User: The target is a GIY-YIG nuclease family protein from Pseudomonadota.

Target sequence: MYILKHGVKRNPERRWALPDRIFFGHGACAILAGAYLEHPPLEGFYAERILPAEDFSGNHIYVTDGVVAFDYHGYSGRDRLLEHHRKGWASRHPGWQCAIARVEFDLLDTAQLNQRKMLGPDQYLHDPVARACRFLQRVDHREAAARAFAIANGSKPAGAQSAAARLQGALR

Starting minibinder: MTEEEIEEAALEVKDIAEFHPEDLEEVRRIAEPALRKVSKEDFEKVMSLLPEKVGDYLRKNYFN

Computed backbone of the complex, before any changes:
Amino acid sequence: MYILKHGVKRNPERRWALPDRIFFGHGACAILAGAYLEHPPLEGFYAERILPAEDFSGNHIYVTDGVVAFDYHGYSGRDRLLEHHRKGWASRHPGWQCAIARVEFDLLDTAQLNQRKMLGPDQYLHDPVARACRFLQRVDHREAAARAFAIANGSKPAGAQSAAARLQGALR
Amino acid sequence: MTEEEIEEAALEVKDIAEFHPEDLEEVRRIAEPALRKVSKEDFEKVMSLLPEKVGDYLRKNYFN
Repeated sequence: MYILKHGVKRNPERRWALPDRIFFGHGACAILAGAYLEHPPLEGFYAERILPAEDFSGNHIYVTDGVVAFDYHGYSGRDRLLEHHRKGWASRHPGWQCAIARVEFDLLDTAQLNQRKMLGPDQYLHDPVARACRFLQRVDHREAAARAFAIANGSKPAGAQSAAARLQGALR
Repeated sequence: MTEEEIEEAALEVKDIAEFHPEDLEEVRRIAEPALRKVSKEDFEKVMSLLPEKVGDYLRKNYFN
């Protein structure tokens, strides 16, 4: 799990200079999810929030259709995302627990985000919604979600099948 | 690149690989922006800091 250096979040220029994955994984996760839902590349997705138990950090927002999820990591099984997040936080904070809740607020509304200790879109050095849209445009959503779905159901993605498996099929 | 920059690039790729252990091609795709920042002279230094499977895959399948 990547850990931000102290002070980076308080400096608008240093925050904006972060690589996209780190930017959307450490403060801008709601904006990435909100941009996704404004122009959904796939149907059936909605936002969920990881809500740590009292006195723990580890708040997070991602989108999911119930089986696969998407956030700054790319597409994965929803359970993989949740397990990865729990493992990362529990390794540092024994007894770490969370609840999962559907997001009921506008993910791109500054007042709503500020109530939850997150910056709104107009509080960044430049336009984070446009940045999120560009990040989303680099993803082959149908292919990546299908690979994630196959992995979540115990299958290997088609592009990862071994040459031996293809040769076995051809020898019929 | 500085030694710190090389180590930070390797840490980012390791994080991606930990999340996608079953799909090294997805690791390559997601890591591409971070790898683009790595100088050609320092590419092998970054690869040598990765788990062997990940480094071997990226050496073979990353061309920029």

Advisor: All structures and binding outcomes here are computed predictions, not laboratory measurements.

User: Say we engineer D15N and F19R into the binder. D15 pairs with target R21, and F19 lies against target H73, S76, L81 and H84. Gain, loss, or no real change?

Advisor: A predicted gain, making this the reference to build on. N15 makes little contact, but R19 keeps those neighbours, adds a salt bridge to target D71, and hydrogen-bonds to target S76 and the G74 backbone. Binder E12 takes over pairing with target R21. Arginine probably suits a pocket offering both packing and polar partners.

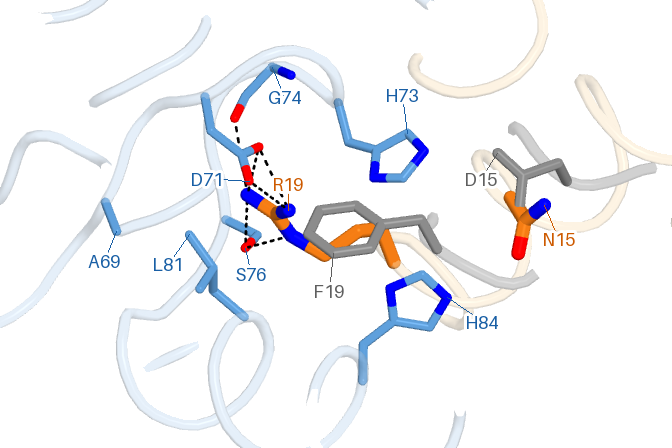
F19R and D15N near target D71, H73 and H84, with old side chains gray, new ones orange and target residues blue. The close-ups each come from a single predicted structure, whose polar contacts are dashed; the text follows the consensus of the predictions, so the two can differ.

User: Are N15E and R19E harmful or helpful? N15 grazes target H73 and H84, while R19 pairs with target D71.

Advisor: Very harmful, the predictions suggest. No reliable pose emerges, plausibly because target D71 repels E19.

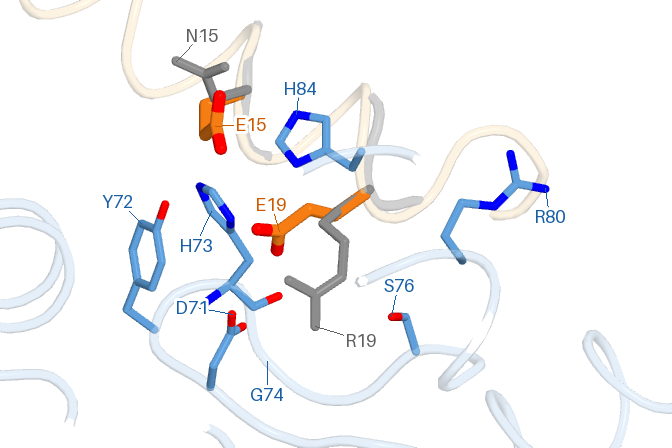
R19E and N15E overlaid on the reference pose, near target D71 and H84.

User: Determine whether binding rises after R19Q and E22Y. R19 fills the pocket, and E22 touches target R80 and I151.

Advisor: No, predicted binding falls sharply, and the placement is uncertain. Both substitutions remove charges that form salt bridges, which may be why.

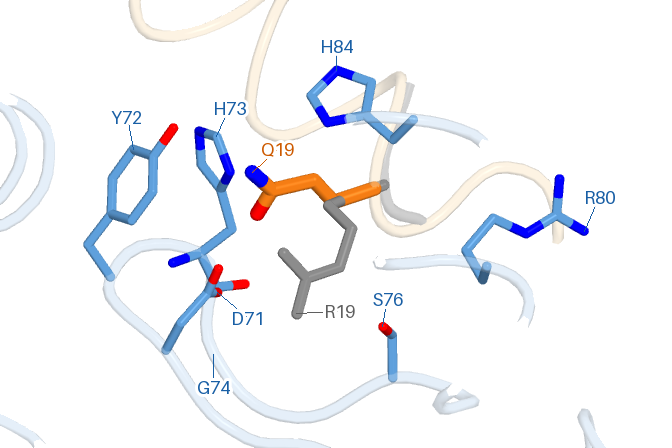
R19Q overlaid on the reference pose, near target D71 and S76.

User: Say we introduce E12Q and E22Q, replacing the partners of target R21 and R80. Gain, loss, or no real change?

Advisor: A large predicted loss, with no dependable pose. Glutamine is about glutamate's size, so charge probably matters at one or both positions.

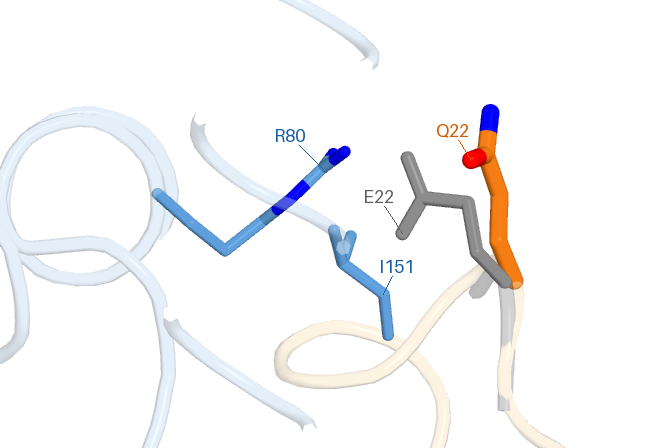
E22Q overlaid on the reference pose, beside target R80 and I151.

User: Are E22R and K37N harmful or helpful? E22 pairs with target R80, and K37 brushes target P19.

Advisor: Harmful, as modelled. R22 contacts target I151 and bonds to its backbone, while N37 has no lasting contact. A positive charge near target R80 may be the cost.

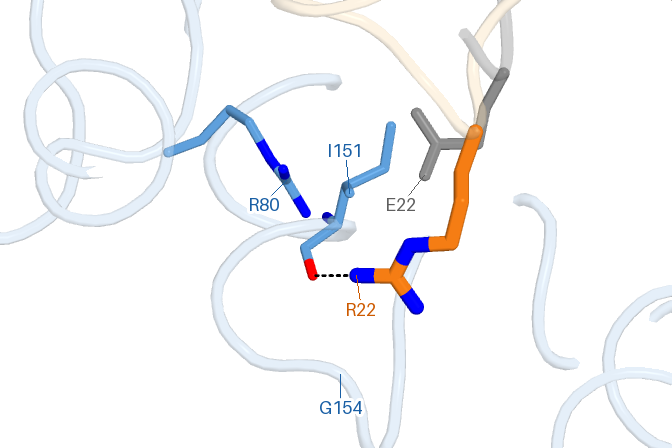
E22R beside target R80, I151 and G154.

User: Does binding rise after I30V and K53E? I30 skims target R21, H73 and G74, and K53 has no consistent partner.

Advisor: Yes, predicted binding rises, and this becomes the reference. V30 settles against target H73, E53 still has no partner, and binder H20 gains a bond to the target's Y75 backbone. The smaller valine may seat helix 2 better, though overall charge could also contribute.

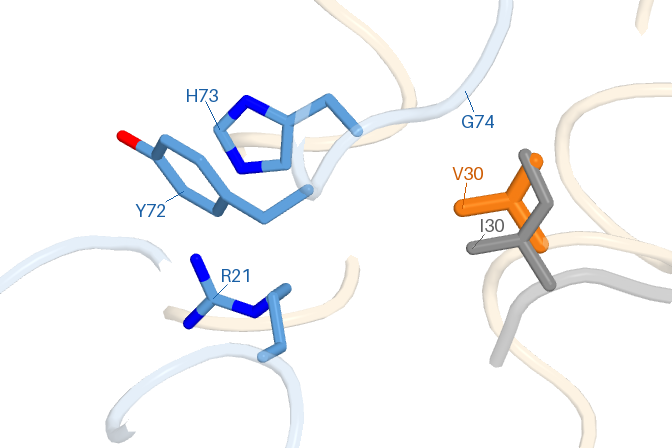
I30V near target R21, H73 and G74.

User: Say we make I16K and H20Y. I16 rests on target R21, and H20 bonds to the target backbone at H73 and Y75. Gain, loss, or neither?

Advisor: A large computed loss. Y20 keeps those bonds, but the binder shifts, K16 meets target Y2 and H73, and binder E12 loses target R21. That arginine may repel the lysine.

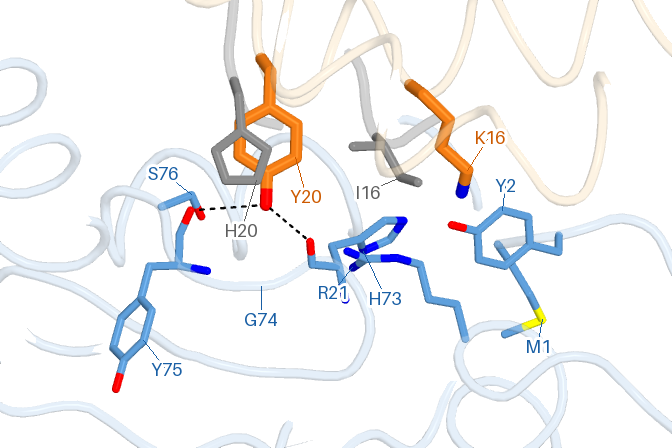
H20Y and I16K near target Y2, R21, H73 and Y75.

User: Are E12T and P21Y harmful or helpful? E12 pairs with target R21, and P21 leans on target R80.

Advisor: Very harmful in the prediction, which finds no convincing placement. Threonine cannot form the salt bridge, and losing proline may loosen the binder's loop.

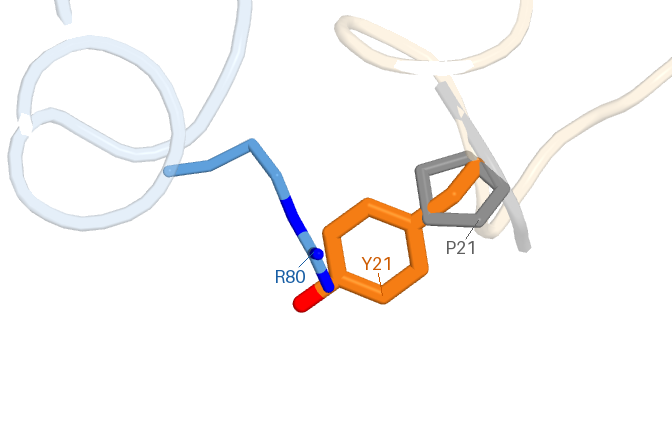
P21Y overlaid on the reference pose, beside target R80.

User: Determine whether binding rises after H20Q and D23E. H20 holds the target backbone, while D23 pairs with target R147 and touches target I151.

Advisor: No, modelled binding falls steeply, leaving the pose unresolved. These mild substitutions suggest the loop needs precise side-chain shapes.

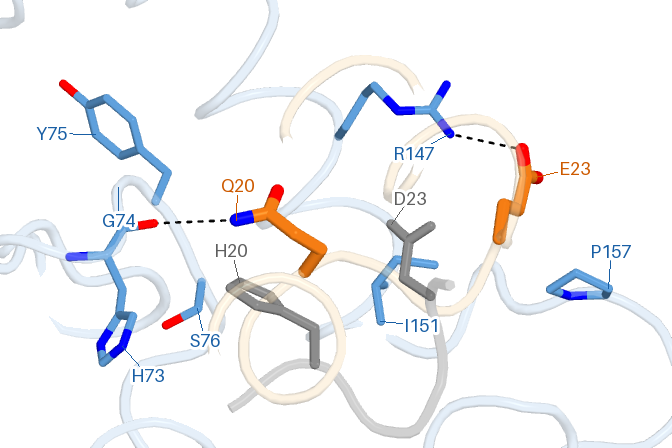
D23E and H20Q near target H73, Y75, R147 and I151.

User: Say we engineer I16W and Y57S. I16 touches target R21, while Y57, in helix 4, has no regular target contact. Gain, loss, or neither?

Advisor: A large predicted loss, without a trustworthy pose. Tryptophan may crowd the interface, or serine may weaken the binder's fold.

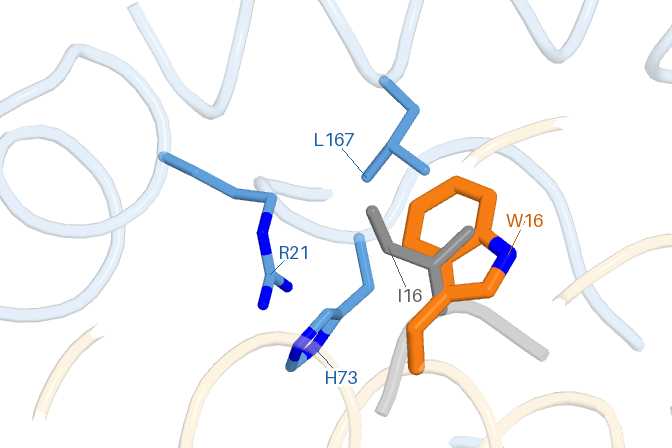
I16W near target R21, H73 and L167.

User: Are H20L and P21R harmful or helpful? H20 bonds to target H73 and Y75, and P21 meets target R80.

Advisor: Predicted to be very harmful, with no clear docking position. Leucine's side chain cannot hydrogen-bond, and the new arginine may repel target R80.

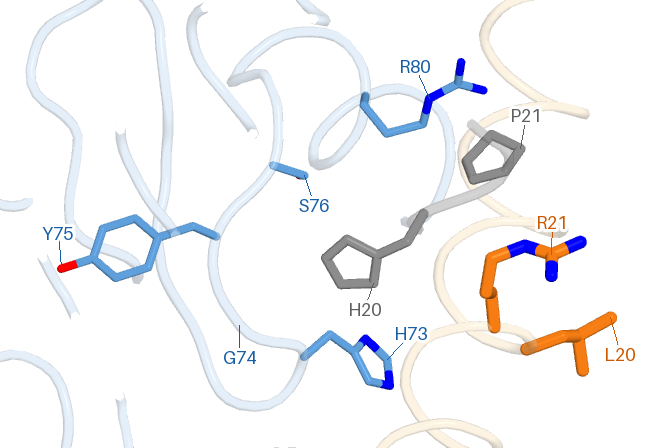
H20L and P21R overlaid on the reference pose, near target H73, Y75 and R80.

User: Does binding rise after N15D and E25T? N15 rests against target H84, and E25 grazes target R147.

Advisor: Yes, it is predicted to rise, giving a new reference. D15 hydrogen-bonds to target H84 and the M1 backbone. Binder T25 and D23 nestle against target R147, and binder E26 bonds to the target's Y75 backbone. These gains seem to outweigh the lost links from binder E18 and E22 to target H84 and R80, though neither substitution earns sole credit.

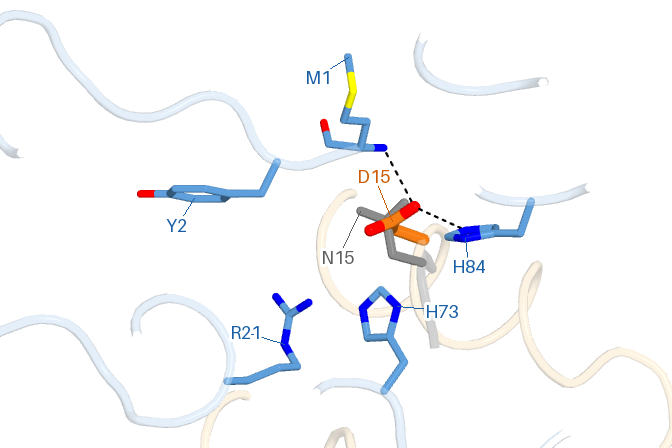
N15D near target M1, H73 and H84.

User: Say we introduce R19I and D23W, replacing the partners of target D71 and R147. Gain, loss, or no real change?

Advisor: A large modelled loss, and the binder cannot be placed reliably. Hydrophobic side chains probably leave both target charges poorly satisfied.

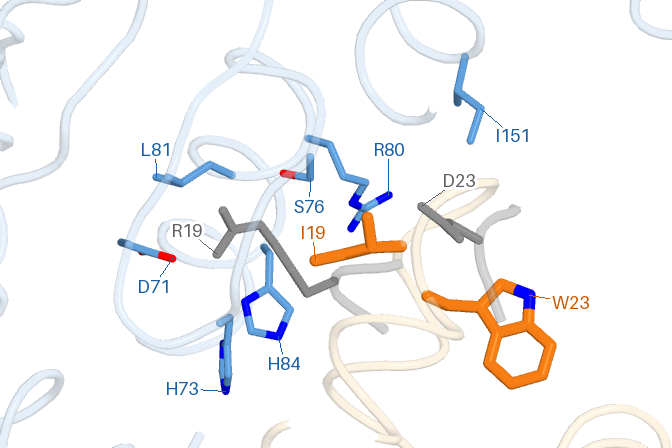
R19I and D23W overlaid on the reference pose, near target D71, H73 and I151.

User: Are D23E and T25A harmful or helpful? Both current residues lie against target R147.

Advisor: Very harmful, as computed, with the pose in doubt. Glutamate may be too long here, and alanine offers less surface for packing.

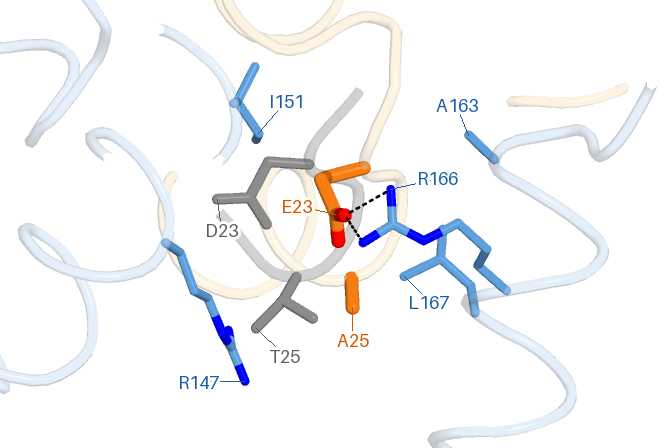
D23E and T25A near target R147 and I151.

User: Determine whether binding rises after R19Y and V30L. R19 reaches target D71, and V30 touches target H73.

Advisor: No, predicted binding falls sharply. L30 still touches target H73 and Y19 bonds to target S76, but the salt bridge to target D71 disappears. The pose moves, and binder D15 loses its bonds to target H84. An aromatic ring seems a poor substitute for arginine's charge.

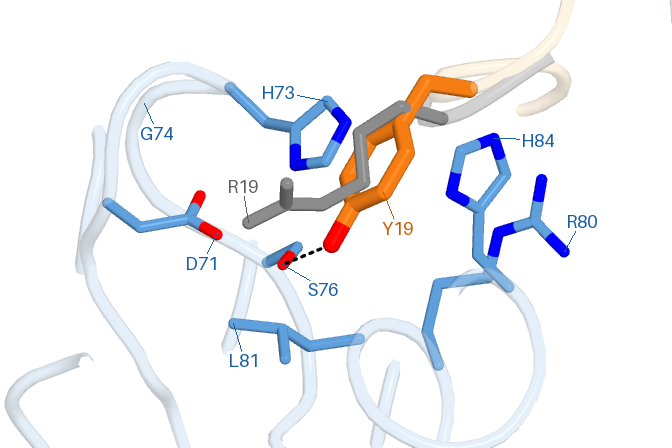
R19Y among target D71, H73, S76 and H84.

User: Say we pair R19Y with R29P. R19 occupies the pocket, and R29 rests on target V139. Gain, loss, or neither?

Advisor: A large predicted loss, with no credible pose. Besides the missing charge at position 19, proline probably disrupts helix 2.

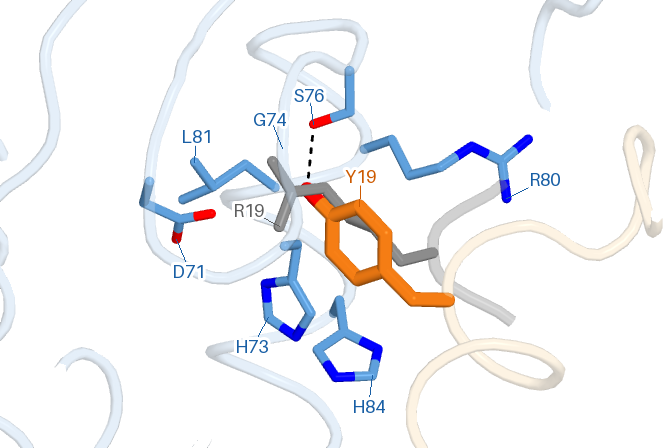
R19Y near target D71, S76 and R80.

User: Are P21K and D23E harmful or helpful? P21 contacts target R80, and D23 contacts target R147 and I151.

Advisor: Very harmful, by prediction. K21 puts a positive charge beside target R80, and E23 keeps target I151 but loses R147. Binder R19 and H20 each lose a bond to the target backbone, suggesting that the disturbance spreads.

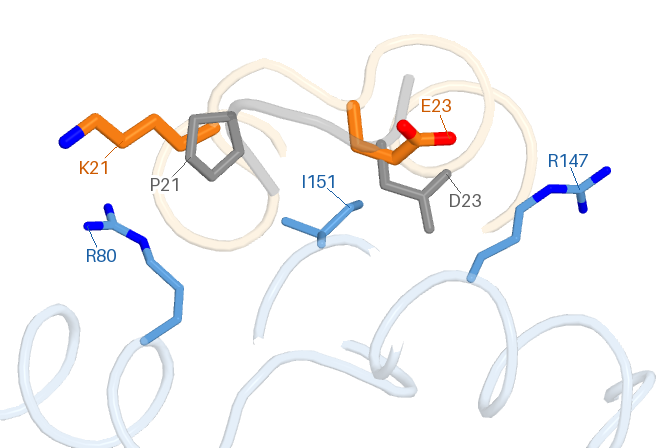
D23E and P21K beside target R80, R147 and I151.

User: Does binding rise after D15N and R29L? D15 bonds to target M1 and H84, and R29 touches target V139.

Advisor: No, it is expected to fall. N15 keeps only its backbone bond to target H84, while L29 leaves target V139 and merely brushes target R21 and R147. Either loss could be responsible.

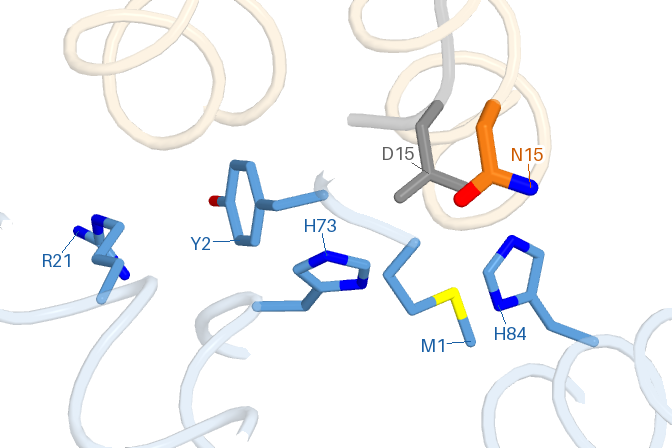
D15N near target M1, H73 and H84.

User: Which design is best overall?

Advisor: The reference from round 12, with a confidently modelled interface and far better predicted binding than the start. It carries F19R, E25T, I30V and K53E, with position 15 back to aspartate.

Final sequence: MTEEEIEEAALEVKDIAERHPEDLTEVRRVAEPALRKVSKEDFEKVMSLLPEEVGDYLRKNYFN

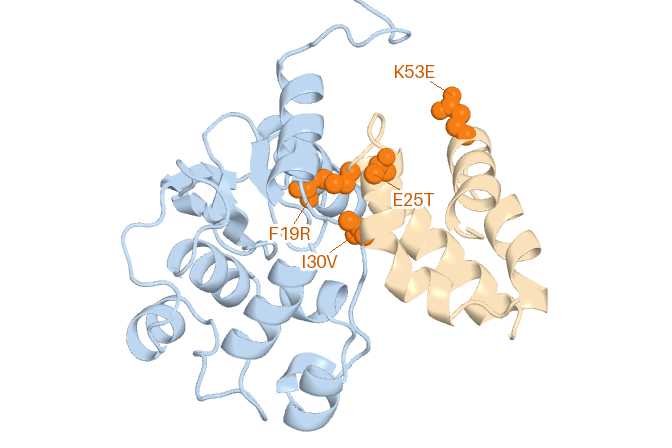
The final complex, with the target pale blue, the binder pale orange and side chains that differ from the start as orange spheres.

User: What does this target want from a binder?

Advisor: Every round pairs two substitutions, so individual preferences are inferences. In helix 1, the predictions favor arginine at 19, lying along target H73, S76, L81 and H84 to reach D71. They also favor E12 and a moderately sized hydrophobic I16 against target R21, and D15 bonding to target M1 and H84.

In the binder's loop, they favor H20 for hydrogen bonds to the target backbone, proline at 21 against target R80, glutamate at 22 by target I151, and the short acid D23 for target R147. In helix 2, T25 and E26 meet that same arginine, R29 lies on target V139, and compact V30 fits target H73.

The predictions disfavor replacing R19, putting positive charges at 16, 21 or 22 near the target's arginines, adding bulk at 16, lengthening D23 even to glutamate, and placing proline at 29.